The starting design is an 81-residue minibinder whose two helices lie against a DUF1471 domain-containing protein from Serratia, mostly along the target's loops. All structures and outcomes here are computed rather than measured, with effects on binding assessed from predicted complexes and the scoring of their interfaces.

Target sequence: MKATKYLLALLAFTSFSSLAAIEITREEAAKHTEIGPVTISQDGDDTVGIDHARLSKAVDEKGGKYYVIIGREGKTTFETINAIAYK

Starting binder sequence: LRRFLERLLERQKRITFATQRILQREYRRFRRFVKRAAKRASGEERRRLERALRDFKRMIAMILDQMIFNLRIIRWLLDNQ

The two are predicted to dock like this:
């Protein structure tokens, strides 16, 4: 019984590692159902490009599979990345 | 063909995001090194260090952009089976 509980927790953990949402184009997004906005913050001087790993994780947490980046705002050292998540 | 592409997509996702974490960490380490070294450097030496940092950032950006694009290609292939 105790071993079963740990096995289930391990399976849930490994399942999360396989749910990486990916960026798609606005045209491709028309084929999918919109879930809603996702926002992350990053330090533009301390980050190469957009932090896709963080953005993908945020989309995964909403149950999404895809995202489209719509905006990048703020100061270089404190950028806000806006995206729309899709199923 | 579909099952092959599904396995390929899953593998490439893991590799892509692991690579991103590693390269972002290496960039931040190098950036900190350059910032510290630039405080002690002459004007010309400082400019060389800052150029090296920009070039490293650009190289990493190109690598990561290509990896993200490859994921989109694999996804497109799956959707157009």

On the binder's first helix, K13 and F17 rest against target A20, F17 and Q20 meet the target helix around A53, and Q24, Y27, R28 and R31 line the target loop spanning G44 to V48. From the second helix, K57 and I60 touch the same loop, I68 meets target H52, and L71, R72 and R75 cover target I22, E23 and Y66. Each mutant makes its changes to the incumbent, the best binder so far.

Q24L is predicted to be damaging. Q24 lies against target T47 and V48 and hydrogen-bonds to the V48 backbone, whereas the mutant cannot be placed reliably. Leucine is similar in size but has no polar group, so the missing bond is a likely cause.

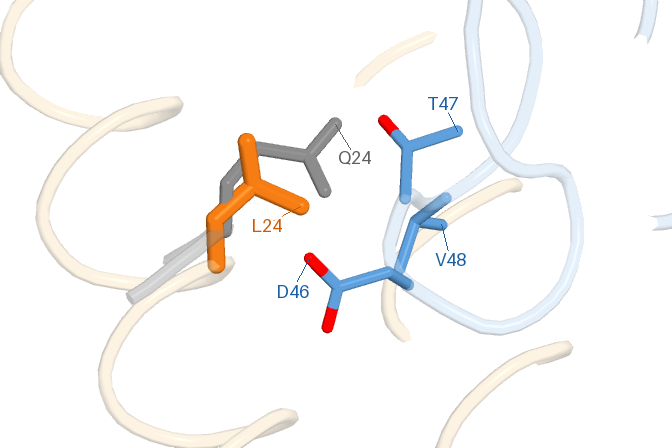
Q24L, with the old side chain in gray, the new one in orange, and target D46, T47 and V48 in blue. Here and below, any dashes link polar atoms that lie close in one sampled model; a bond that most other predictions lack is treated as absent in the text.

F17Y with Y27A scores far below the incumbent. F17 packs against target A20, H52, A53 and S56, while Y27 covers target D46 and V48 and bonds to the D45 backbone. No dependable pose emerges, and the cost of adding a hydroxyl cannot be separated from that of removing a ring.

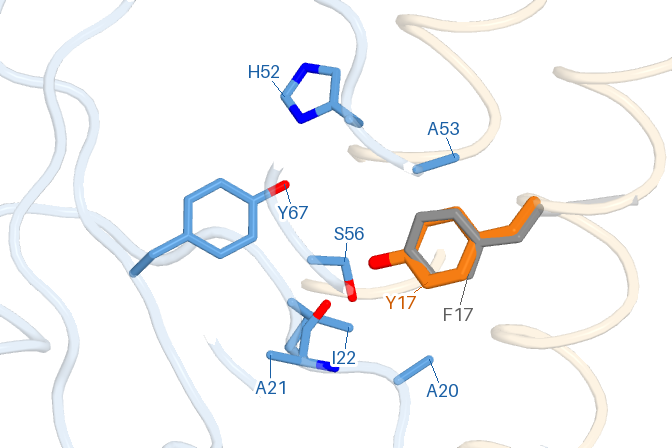
F17Y laid onto the incumbent's pose, near target A20, H52, A53 and S56.

R28H with R75L is computed to be unfavorable. In the incumbent, R28 leans on target D46, and R75 contacts target I22 and hydrogen-bonds to Y66. The mutant's placement is uncertain, and either lost arginine could be responsible.

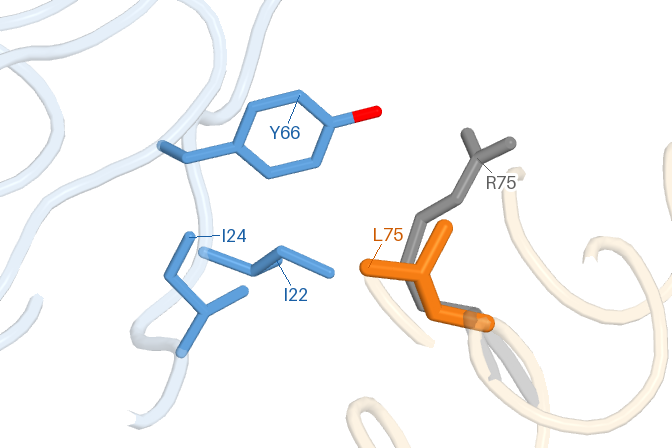
R75L laid onto the incumbent's pose, beside target I22, I24 and Y66.

The mutant combining Q20E and Q24R is expected to be a much weaker binder. Both glutamines bond to target backbone, Q20 at I50 and A53 and Q24 at V48. Their charged replacements yield no trustworthy complex, and this pairing isolates neither change.

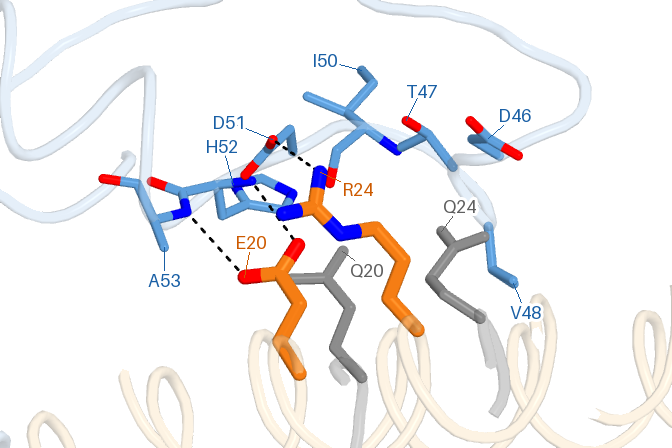
Q20E and Q24R with target V48, I50, D51 and A53.

Y27R is predicted to be severely damaging. Arginine might seem suited to the target's acidic D45 and D46, yet the mutant finds no well-defined pose. Opposite charge apparently cannot replace tyrosine's flat packing surface and backbone hydrogen bond.

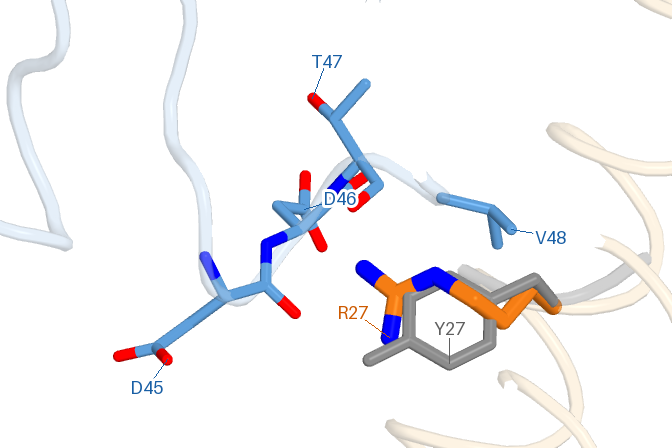
Y27R overlaid on the incumbent's pose, with target D45 through V48.

Y27N also scores far below the incumbent, with no reliable placement. Asparagine can form hydrogen bonds, but it is probably too short to reach the target's D45 backbone while covering V48.

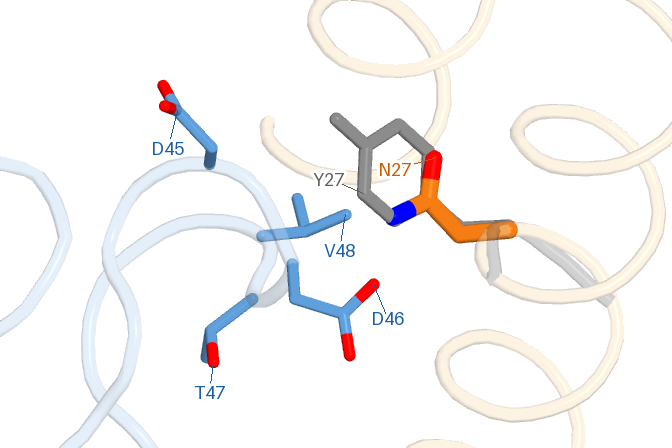
Y27N overlaid on the incumbent's pose, with target D45 through V48.

E10T with K13F is predicted to be tolerated, with no gain, and is not kept. T10 gives up E10's contact with target S18 and only grazes L19. F13 preserves the packing against target A20 and I22 but loses lysine's bond to the A20 backbone, suggesting that this bond is dispensable, although other contacts shift too.

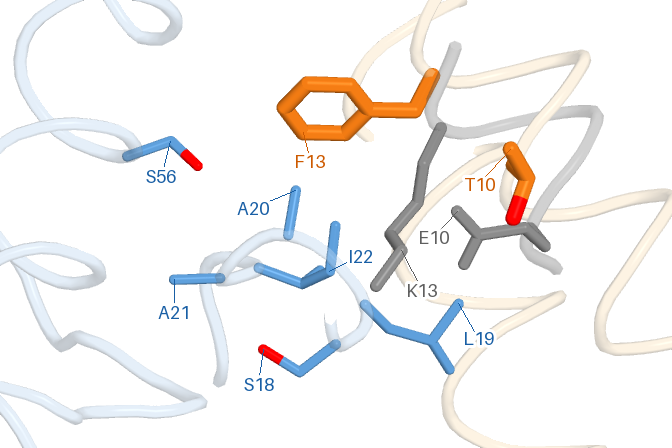
E10T and K13F beside target S18, L19, A20 and I22.

Y27K is computed to be highly unfavorable. The model offers no convincing arrangement in place of tyrosine's hold on the target loop. Lysine supplies length and charge without a ring, reinforcing the inference that shape matters here.

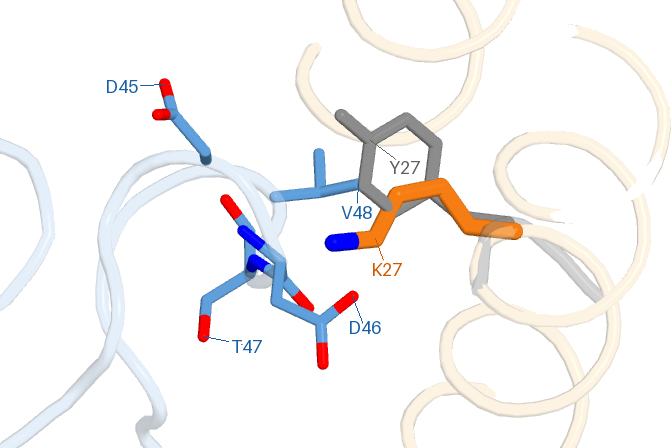
Y27K overlaid on the incumbent's pose, with target D45 through V48.

Q24W scores below the incumbent, and its pose is unresolved. The bulky indole offers more surface than glutamine but presumably cannot reproduce the amide's bond to the backbone of target V48.

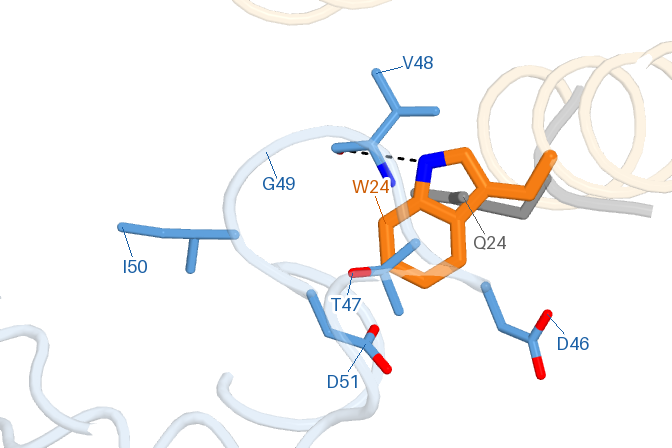
Q24W alongside target D46 through D51.

Pairing Q24L with I68E is predicted to be very damaging. Besides losing the Q24 amide, the binder puts a carboxylate where I68 packed against target H52, and no credible pose results. The drop exceeds that for Q24L alone, suggesting that position 68 prefers a nonpolar side chain.

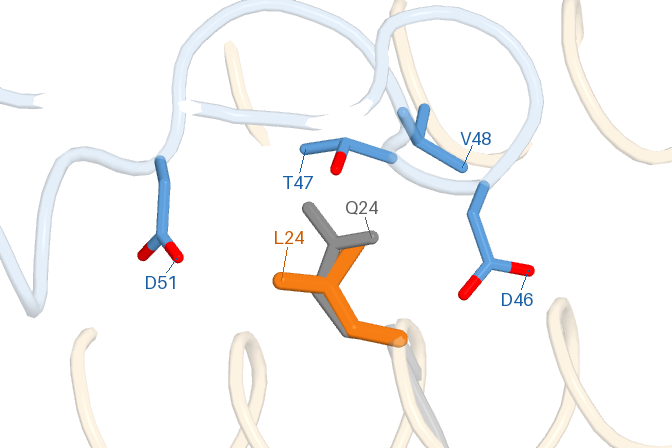
Q24L laid onto the incumbent's pose, near target D46, T47, V48 and D51.

A61V is expected to give a far weaker binder. A61 only brushes target V48, which binder Q24, Y27, K57 and I60 already surround. A branched side chain may crowd this space, though the mutant's pose is too uncertain to confirm a clash.

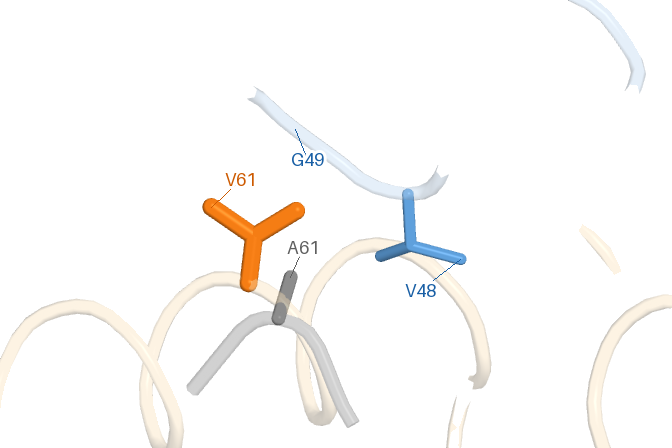
A61V next to target V48 and G49.

I68F scores far above the incumbent and replaces it. Like isoleucine, F68 packs against target H52, but an aromatic face plausibly fits the imidazole better. Farther along the helix, R72 gains a salt bridge to target E23, and W76 and N80 engage target E28, while on the first helix Q20 loses its bond to target I50. Part of the benefit may therefore come from a better-seated second helix.

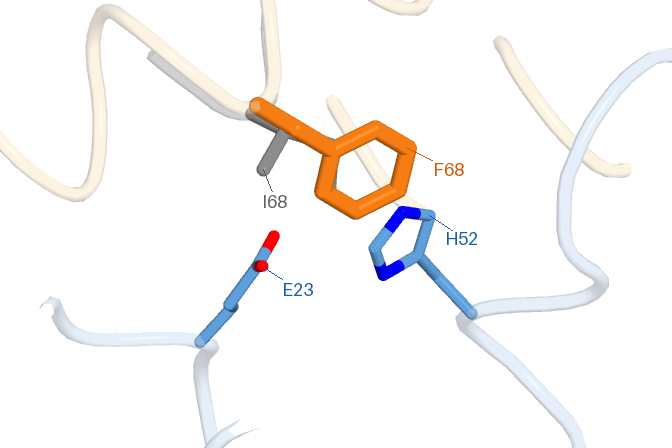
I68F with target E23 and H52.

E10F with Q20M is computed to be unfavorable. Position 10 touches target S18 with either side chain. M20 packs against target H52 and A53 but forfeits Q20's hydrogen bonds to target D51 and the A53 backbone. That loss is the likelier explanation, although neither change is tested alone.

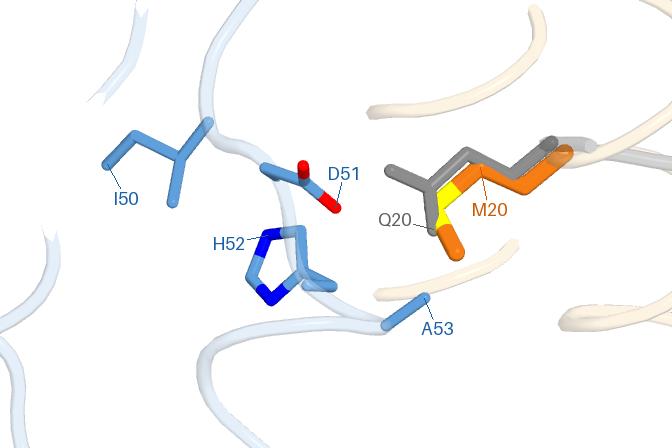
Q20M beside target I50, D51, H52 and A53.

K13A with R75V is predicted to be advantageous, and both changes are carried forward. A13 loses the bond to target A20 and scarcely reaches I22. V75 drops arginine's hydrogen bond to target Y66 but packs against Y66 and I24, and Q20 regains its bond to target I50. Compact valine may suit this hydrophobic patch, but the credit belongs to the pair.

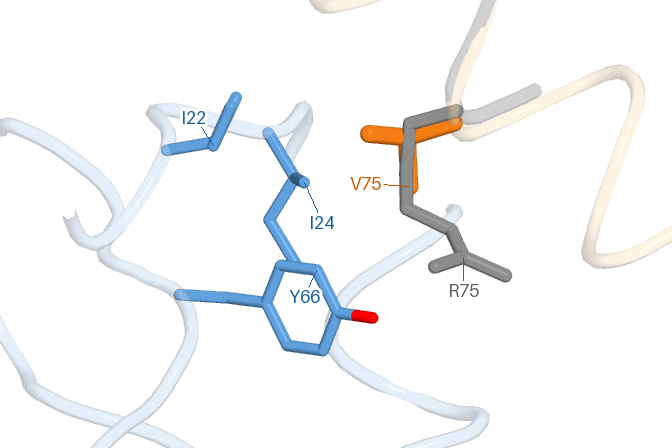
R75V against target I22, I24 and Y66.

R29E scores about level with the incumbent, which stays. Neither side chain makes lasting contact with the target, which probably explains why reversing the charge matters so little. A new contact between binder L9 and target L19 brings no evident benefit.

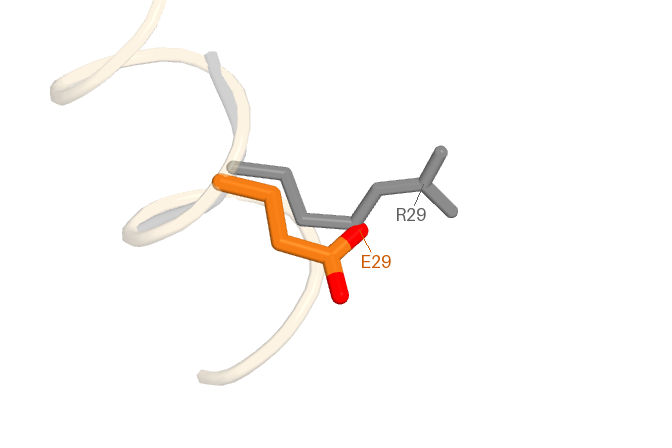
R29E, with no target residue near enough to be drawn.

F17A is predicted to be tolerated but no better, and is not adopted. The ring's contacts with target A20, H52, A53 and S56 give way to alanine's with S18 and L19. Target L19 also settles against binder T16 and F68, and Q20 switches hydrogen-bond partners. Rearrangement of the target loop may compensate for the missing ring.

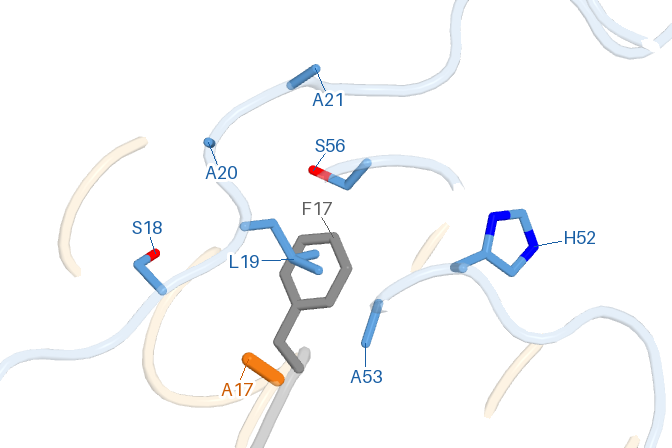
F17A among target S18, L19, A20, H52, A53 and S56.

Q20E alone is expected to give a stronger binder, and this mutant becomes the incumbent. Q20 bonds to the backbone of target I50 and A53, whereas E20 bonds to that of H52 and A53, still packing against H52. Exposed backbone NH groups at the start of a helix suit a carboxylate, which may outweigh repulsion from nearby target D51. This points to Q24R as the liability in the earlier pair, although the surrounding binder sequence now differs.

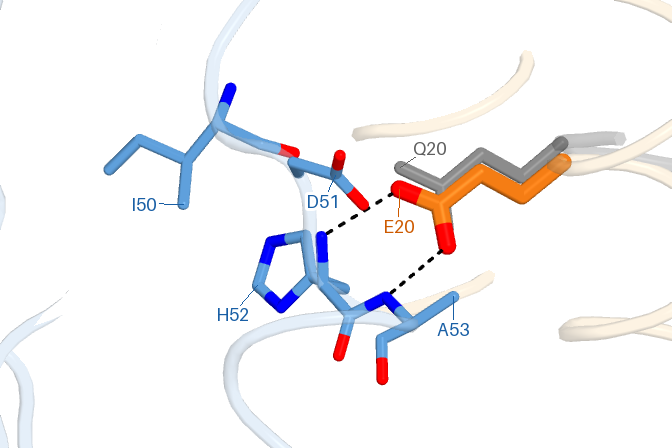
Q20E beside target I50, D51, H52 and A53.

Q66L with W76F is computed to be roughly neutral and is not retained. Position 66 has no consistent target contact before or after. W76 packs against and hydrogen-bonds to target E28, which F76 hardly reaches, so that interaction seems to contribute little.

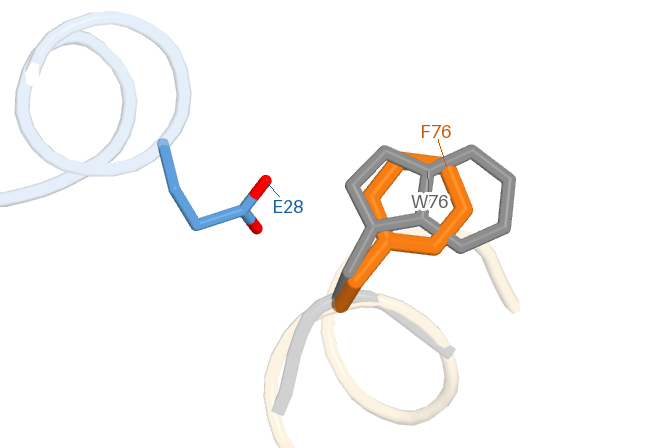
W76F near target E28.

The best design overall carries K13A, Q20E, I68F and R75V. It scores far above the starting design, and its interface is predicted with confidence.

Final binder sequence: LRRFLERLLERQARITFATERILQREYRRFRRFVKRAAKRASGEERRRLERALRDFKRMIAMILDQMFFNLRIIVWLLDNQ

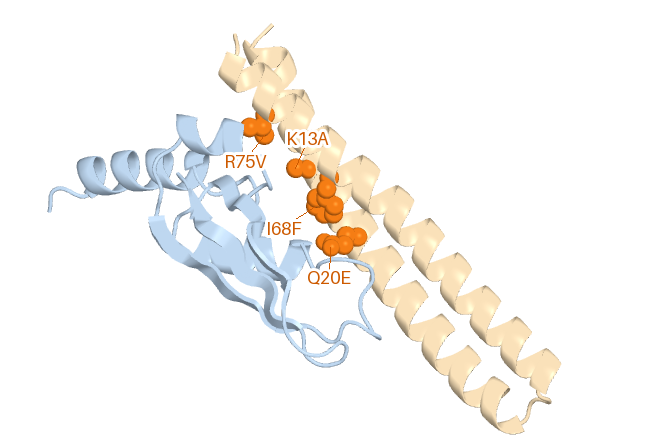
The whole final complex, with the target in pale blue, the binder in pale orange, and side chains that differ from the start as orange spheres.

The predictions favor a binder that hydrogen-bonds to this target's exposed backbone and packs closely around it. At the target loop from G44 to V48, that means glutamine at binder position 24 and tyrosine at 27, supported by R31, K57 and I60, with a small alanine at 61. Around target H52 and A53, they favor glutamate at binder position 20 and an aromatic ring at 68. The target patch of I22, I24 and Y66 accommodates valine at 75, favored together with alanine at 13, while binder R72 pairs with target E23.

Binder positions 10, 13, 17, 29, 66 and 76 appear more permissive for at least some replacements. The changes to avoid, as modelled, are replacing Y27 with a short or positively charged residue, trading the polar side chain at 24 (and probably 20) for a hydrophobic one, enlarging A61, and placing an acid at 68. Backbone hydrogen bonding and shape appear to be better guides on this surface than nearby charge alone.